# Designing a minibinder against an acyl carrier protein: what each mutation teaches

The target is an acyl carrier protein from the *Bacillus cereus* group, possibly one domain of a longer chain. Proteins of this family carry acyl chains on a prosthetic group attached to a conserved serine.

Target sequence: MKSISNINDTIQKFVVEIEPRNQLPLELNSNFIDDLWFDSLSFIALIVSIETEYDIEINPENLVLDEIKTIEDLSILIFNTLKEKE

The binder is a 91-residue minibinder, and the starting design reads:

Starting binder sequence: SPKNLTKEEKEEKRKEADKLFSQAVQWAYEKVEKYEKSPNEENRKEALSGLERAHFYYEIIFIYDPWLNGEEAIKEFEEVEKVRKEILEKQ

Structure prediction before any mutation:
Amino acid sequence: MKSISNINDTIQKFVVEIEPRNQLPLELNSNFIDDLWFDSLSFIALIVSIETEYDIEINPENLVLDEIKTIEDLSILIFNTLKEKE
Amino acid sequence: SPKNLTKEEKEEKRKEADKLFSQAVQWAYEKVEKYEKSPNEENRKEALSGLERAHFYYEIIFIYDPWLNGEEAIKEFEEVEKVRKEILEKQ
């Protein structure tokens, strides 16, 4: 089982790779749109990177930008997705 | 429309958007091909899931930023929806 802390670290690495204006470490409450310079394209690139990394498919109904706003929000979604796969 | 982007920057963003959407579409079609070759319930569910995911990628990329959208993406989206509907109707 991947820990939420491990998932947070992975998300932060992808965030910096996708949008290099961001510098590690990032706060868990950092908002993708408001704080991390993301647009819709950046967010989808992040999701694709995560899905490839963990060999999962995130349920599209759970990918509503109004509900998934921060690194922590996404980490919890990924943690729960991985838990369901077990 | 992104007022601060050059013509080249806009075109690069559109190509990236098309690439990301087309990648999701290709992943969905790989599952559809598997279902077509081996039409069982597990493969049917996987194909439908992949097509729905591609549909969602279209919405996030192109509905939120409509200036990224174009004729090629629209045609791909319409084909994804056509294939999804056809599989649902075979139930």

The site on the target combines a greasy strip with a ring of acid. L41, I44 and V48 supply nonpolar surface along a helix, and P60, L63 and L65 extend it. Around them sit the acidic residues D39, E51, E57 and E61, with S40 offering a polar spot at one edge.

The starting binder meets this site with two helices and a loop. On its helix 1, K13 pairs with target D39 and K31 with target E57, while A17 and W27 touch L41 and V48. On its helix 2, R53 pairs with E51, Y57 packs on I44 and V48 and hydrogen-bonds to E51, and F56, I60, I61 and Y64 cover nonpolar surface. Three binder acids, E46, E52 and D65, lie close to target acids, although D65 also hydrogen-bonds to S40.

Structures and outcomes here are all computed, and no experiment has checked what any of these mutations does.

Each design below starts from the running best, which changes only when a design improves on it.

## 1. K13V

Replacing K13 with valine is predicted to be damaging, so the running best keeps its lysine. In helix 1 of the binder, K13 forms a salt bridge with target D39 and also lies against L41. Valine could still offer L41 a nonpolar surface, but it has no charge to offer D39. The likely reason for the loss is that missing positive charge. The model gives no reliable placement for the variant, so its new contacts can't be read.

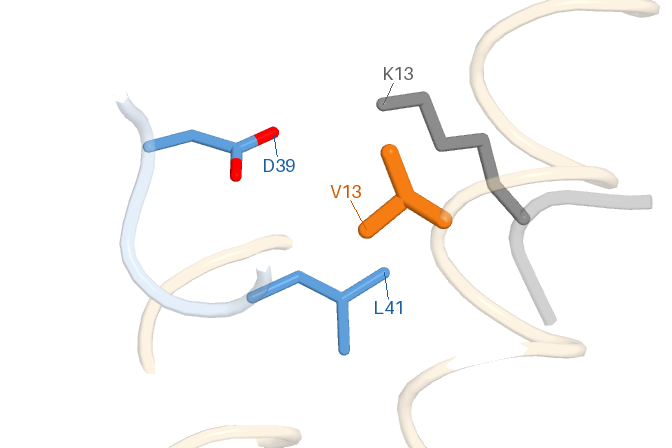
Close-up of K13V near target residues D39 and L41, with the variant laid onto the earlier design's pose; the old side chain is gray, the new one orange and the target's residues blue. The close-ups each come from a single predicted structure, whose polar contacts are dashed; some don't hold up in repeat predictions, and the text doesn't count them.

## 2. E16H + L20V + D65R

This trio is predicted to be damaging, and none of it is kept. Before the change, E16 only grazes target L41, and L20 makes light contact with L41, I44 and A45. D65, in the loop after helix 2, hydrogen-bonds to S40 despite sitting near the like-charged D39. Arginine at 65 would swap that repulsion for attraction, yet this doesn't rescue the group. One possible factor is valine's smaller side chain at 20, but the three mutations can't be separated, and the variant's interface isn't modelled with confidence.

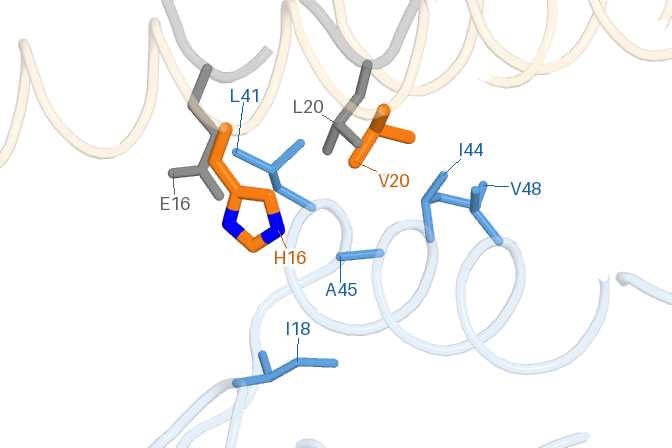
Close-up of L20V and E16H, with target residues I18, L41, I44, A45 and V48.

## 3. E52W + D65E

The pair is predicted to be tolerated, neither helping nor hurting clearly, and the running best stays as it was. At position 52 in helix 2, the glutamate packs on target P60 but sits near the acidic E61. Tryptophan removes that like charge, yet makes only slight contact with P60. At 65, glutamate keeps the acid and the hydrogen bond to S40, adds one to the backbone of S40, and packs on D39 while still facing its like charge. These gains and losses may roughly cancel.

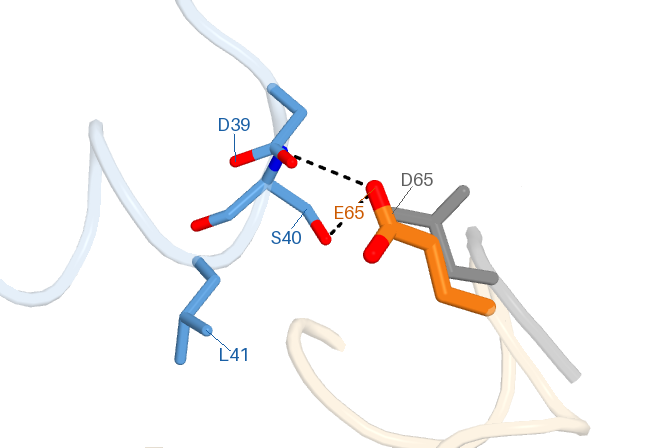
Close-up of D65E, with target residues D39, S40 and L41.

## 4. E16Q + L20I + W27F

Also predicted to be tolerated, this set of three helix 1 mutations isn't carried forward. Q16 now packs on target L41, where E16 barely reached it. I20 packs on L41 too, but gives up the light contacts L20 had with I44 and A45. At 27, tryptophan's packing on V48 disappears, because the smaller phenylalanine holds no steady contact with the target. The level outcome suggests that the W27 contact isn't worth much, though gains at the other two positions could be hiding a cost.

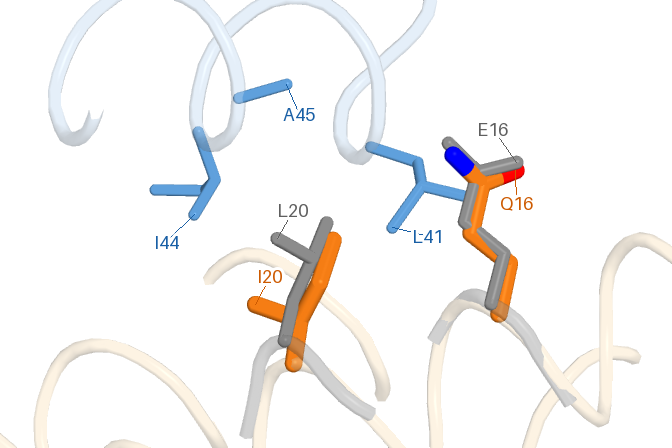
Close-up of L20I and E16Q, with target residues L41, I44 and A45.

## 5. Y64I

Isoleucine in place of Y64 is predicted to be tolerated, with the running best unchanged. Y64 lies near the end of helix 2, packed on target S40 and L65. Isoleucine packs on the same two residues. This is a clean single-mutation comparison, and it suggests that nonpolar bulk is what matters here, with no special need for an aromatic ring or a hydroxyl.

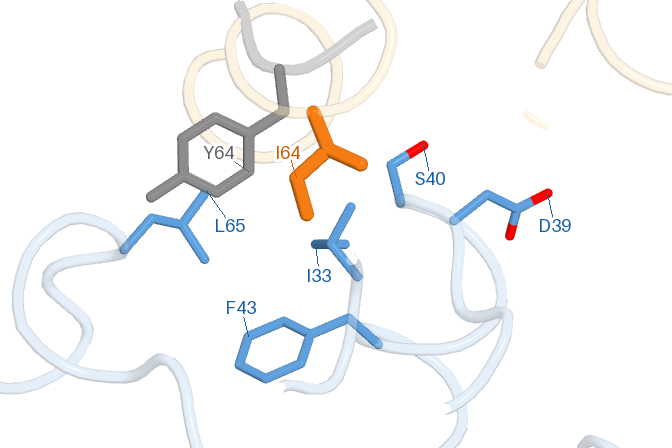
Close-up of Y64I, with target residues I33, D39, S40, F43 and L65 and the old binder laid onto the new pose.

## 6. W27N + I61L

Together, these two mutations are predicted to be advantageous, and both enter the running best. N27 makes no steady contact, so W27's packing on target V48 is given up. In helix 2, L61 still packs on L41 and I44, as I61 did, and its backbone now hydrogen-bonds to S40. Nearby, D65 gains packing on S40 and a hydrogen bond to that residue's backbone. E46 also no longer sits close to the like-charged E57. The better contacts around S40 probably contribute, but this design can't divide the credit between the two mutations.

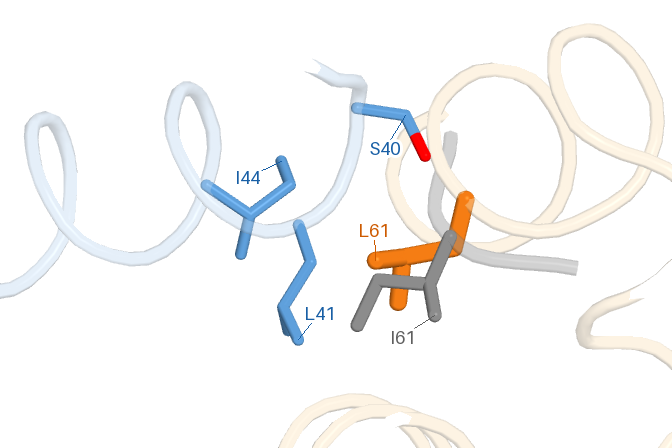
Close-up of I61L, with target residues S40, L41 and I44.

## 7. E52I

On its own, isoleucine at position 52 is predicted to be severely damaging, and E52 stays. The result is surprising on paper. The glutamate packs on target P60 but lies near E61, so a nonpolar side chain should relieve the repulsion and still suit the proline. The old contacts don't explain the large loss, and the variant has no trustworthy pose to consult. The safe reading is narrow: isoleucine fails here in this version of the binder.

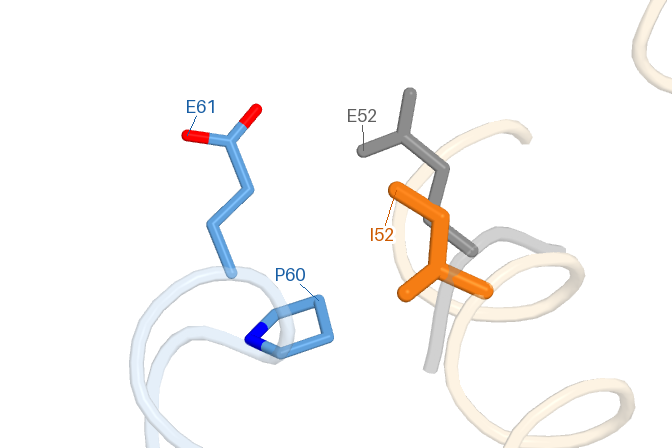
Close-up of E52I, with target residues P60 and E61 and the variant laid onto the earlier design's pose.

## 8. A17I + Y57W + L68T

A large loss follows from this combination: it is predicted to be strongly damaging, and the running best doesn't change. A17 just touches target L41 from helix 1, and L68 just touches S40 from the loop. Y57 does more, packing on I44 and hydrogen-bonding to E51. Tryptophan keeps an aromatic surface but lacks tyrosine's hydroxyl, which may cost the polar contact with E51. Isoleucine also adds considerable bulk at 17. Which mutation does the harm remains open, as the model can't settle on an interface.

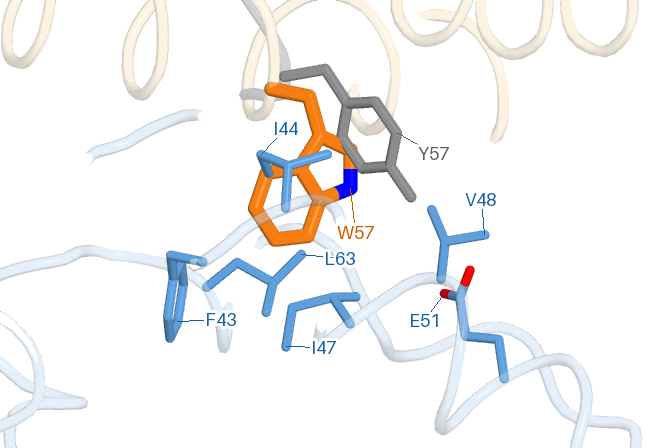
Close-up of Y57W, with target residues F43, I44, I47, V48, E51 and L63 and the variant laid onto the earlier design's pose.

## 9. R53A + Y57E + D65N

These three are predicted to be strongly damaging, and all are dropped. In the running best, R53 forms a salt bridge with target E51 and packs on P60, while Y57 packs on I44 and hydrogen-bonds to E51. Alanine removes the positive charge facing E51, and glutamate at 57 brings a negative one toward it. That double shift in charge is a plausible cause. D65N would ease the repulsion from D39, but its own effect is hidden within the group, and no dependable contacts emerge for the variant.

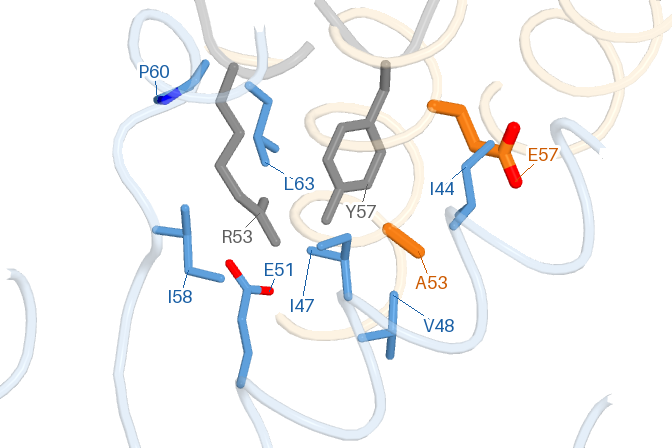
Close-up of Y57E and R53A, with target residues I44, I47, V48, E51, I58, P60 and L63.

## 10. L20E + K31R + L68I

Here again the combination is predicted to be strongly damaging, leaving the running best as it was. L20 packs on target I44 from helix 1, K31 pairs with E57, and L68 grazes S40. Arginine retains the positive charge at 31, and isoleucine retains the nonpolar character at 68. Glutamate at 20 is the sharpest change, since it puts a negative charge against a nonpolar residue on an acidic target. It is the leading suspect, but this design doesn't isolate it, and the resulting interface is unresolved.

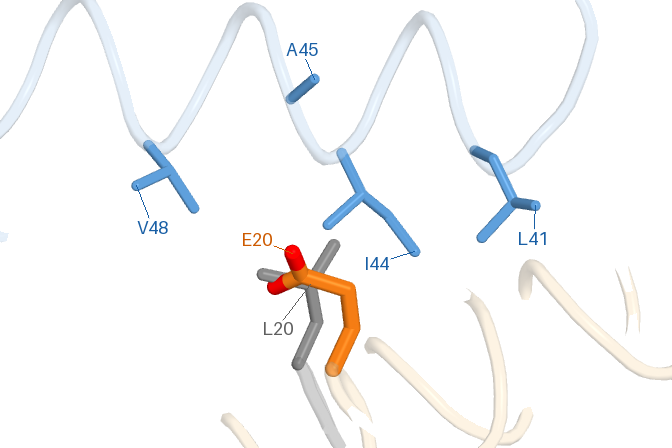
Close-up of L20E, with target residues L41, I44, A45 and V48.

## 11. S1Y + I60W + Y64V

This group is predicted to be damaging, and nothing from it is retained. S1 has no steady contact with the target. I60 is busy: it packs on target I44, L63 and L65, and its backbone hydrogen-bonds to S40. Y64 packs on L65. Tryptophan is much larger than isoleucine, so crowding at 60 is a reasonable guess, especially as Y64 tolerated isoleucine in design 5. Still, valine is smaller than isoleucine, and the uncertain pose leaves the blame unassigned.

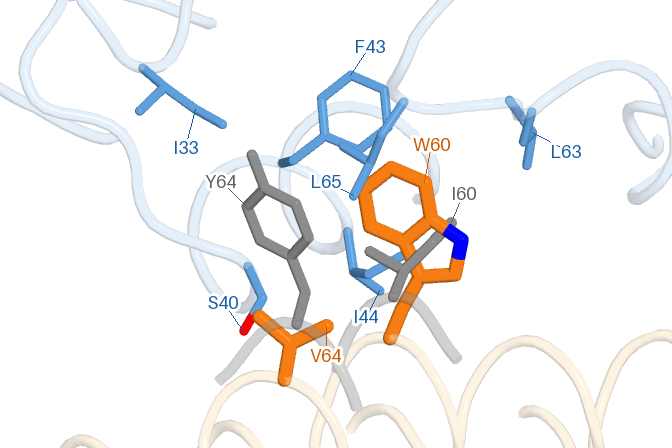
Close-up of I60W and Y64V, with target residues I33, S40, F43, I44, L63 and L65.

## 12. F56A

Trimming F56 to alanine is predicted to be advantageous, and A56 joins the running best. The phenylalanine, in helix 2, packs on target P60 and E61. Alanine gives up both contacts and packs on L63 instead. Elsewhere, L20 gains packing on A45, Y64 gains a hydrogen bond to D66, and E52 no longer sits close to E61. The smaller side chain may let the surrounding contacts settle better, though the contacts alone don't prove it. In any case, a large aromatic isn't required here.

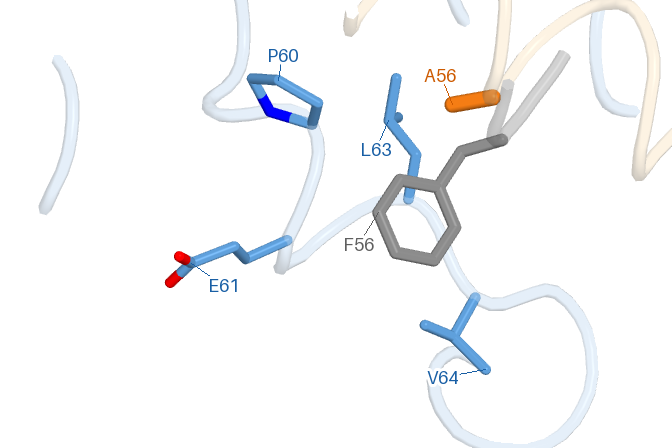
Close-up of F56A, with target residues P60, E61, L63 and V64.

## 13. L61I

Returning position 61 to its original isoleucine is predicted to be damaging, so L61 stays. Leucine packs on target L41 and I44. Isoleucine keeps I44 and has a backbone hydrogen bond to S40, but loses the packing on L41. The two side chains are equal in size and differ in shape, so the lost L41 contact is the likeliest reason. This single mutation also supports I61L as a real contributor to design 6, at least in the present background.

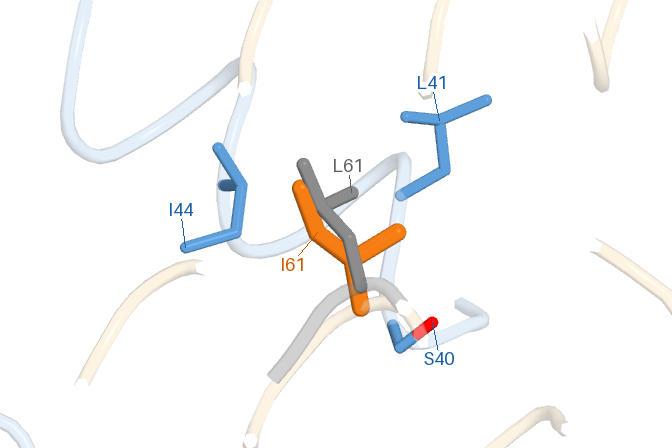
Close-up of L61I, with target residues S40, L41 and I44.

## 14. L68I

Changing L68 to isoleucine is predicted to be tolerated, and the running best keeps leucine. Both side chains make only a faint contact with target S40, so little is at stake when one nonpolar residue replaces another of the same size. The result also makes L68I an unlikely main culprit in design 10, although the background has changed since then.

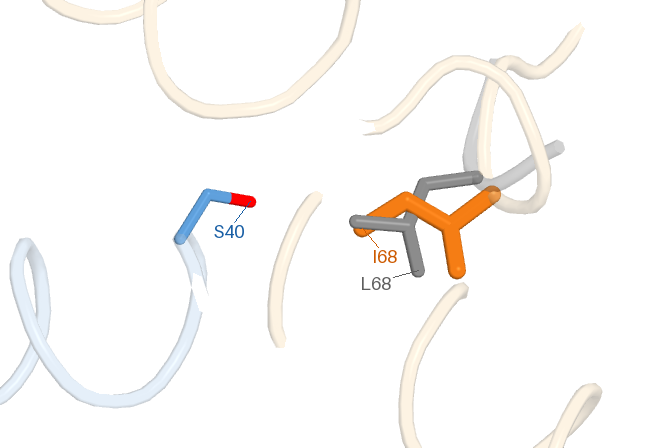
Close-up of L68I, with target residue S40.

## 15. S49T

Threonine at position 49 is predicted to be advantageous, and it is carried forward. S49, in helix 2, only brushes target P60, whereas T49 packs on it. Threonine keeps serine's hydroxyl and adds a methyl group, and that small nonpolar addition probably suits the proline. The hydrogen bond from Y64 to D66 is lost along the way, so it doesn't seem essential.

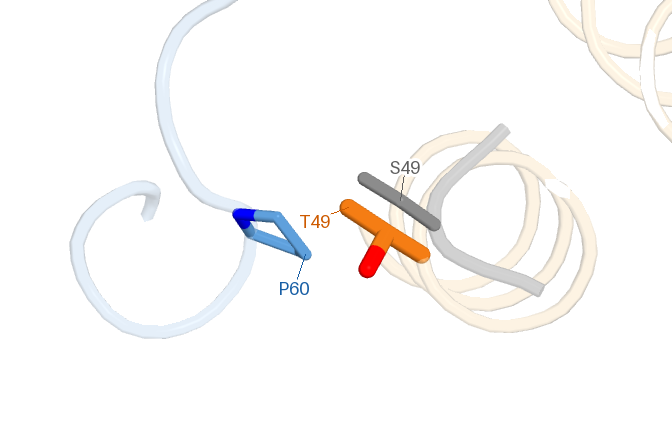
Close-up of S49T, with target residue P60.

## 16. K15E + E52L + A56V

All three mutations enter the running best, as the set is predicted to be advantageous. Position 15 makes no steady contact before or after, so the interface offers no explanation for any effect there. L52 packs on target P60, as E52 did, but without the charge. V56 also packs on P60, where A56 packed on L63. Some contacts go: R53 with E57, and Y57 and I60 with L63. More nonpolar surface on P60 may outweigh them, but the credit is shared. Why leucine fits at 52 when isoleucine failed in design 7 isn't clear, since position 56 has also changed.

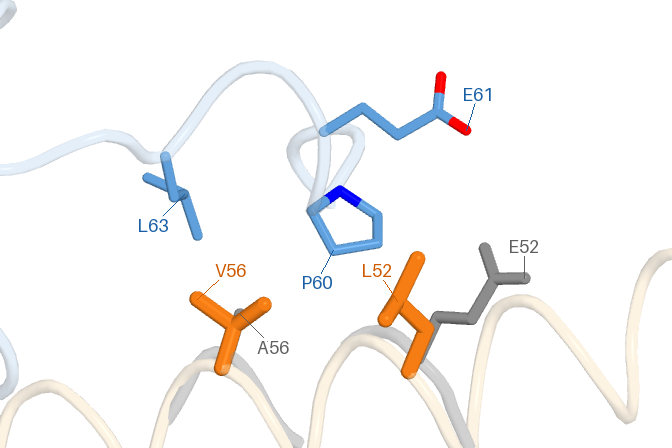
Close-up of A56V and E52L, with target residues P60, E61 and L63.

## 17. A17V

Valine at position 17 is predicted to be severely damaging, and A17 remains. The local contact actually grows: A17 barely meets target L41, while V17 packs on it. Meanwhile, the backbone hydrogen bonds from I60 and L61 to S40 both vanish. The likely lesson is that extra bulk on helix 1 disturbs how helix 2 meets the target, costing more than the added packing returns.

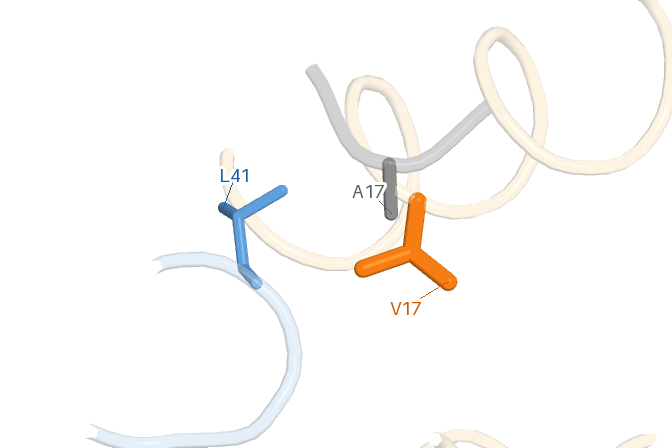
Close-up of A17V, with target residue L41.

## The final design

The overall best is the design from step 16, carrying K15E, W27N, S49T, E52L, F56V and I61L relative to the start. It is predicted to be far better than the starting design, with a confidently modelled interface.

Final binder sequence: SPKNLTKEEKEEKREEADKLFSQAVQNAYEKVEKYEKSPNEENRKEALTGLLRAHVYYEILFIYDPWLNGEEAIKEFEEVEKVRKEILEKQ

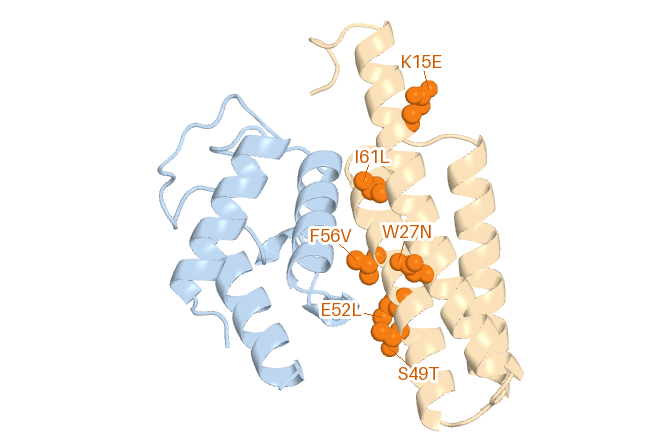
The whole final complex, with the target in pale blue, the binder in pale orange, and the side chains that differ from the start as orange spheres.

## What this target wants from a binder

The predictions favor positive charge where the target is acidic. K13 facing D39 has the clearest support, because K13V alone is damaging. K31 facing E57 and R53 facing E51 look valuable for the same reason, but they were changed only alongside other residues. Y57 adds both packing on I44 and a hydrogen bond to E51; its two replacements both appear in strongly damaging groups.

In the middle of the site, the predictions favor nonpolar side chains of the right shape. Leucine beats isoleucine at 61, where it reaches both L41 and I44. I60 and L20 also cover I44, and the evidence there warns, without proof, against a bulky tryptophan at 60 and a charge at 20. Position 64 accepts tyrosine or isoleucine.

Around P60, modest nonpolar groups do well: T49 by itself, and L52 with V56 as part of a set. F56 is better trimmed, and isoleucine at 52 is a caution that being nonpolar isn't enough. Position 17 should stay small, since valine there is severely damaging despite touching the target more.

D65 is the least settled. It sits near D39 yet hydrogen-bonds to S40. Glutamate was tolerated there alongside E52W, while arginine and asparagine appeared only in damaging groups. Keeping the acid is the cautious choice.

What to avoid, then, is losing positive charge opposite the acids, adding bulk where the helices sit close to the target, and judging a mutation by its own new contact alone. A17V gains a contact and fails; F56A gives up two and improves.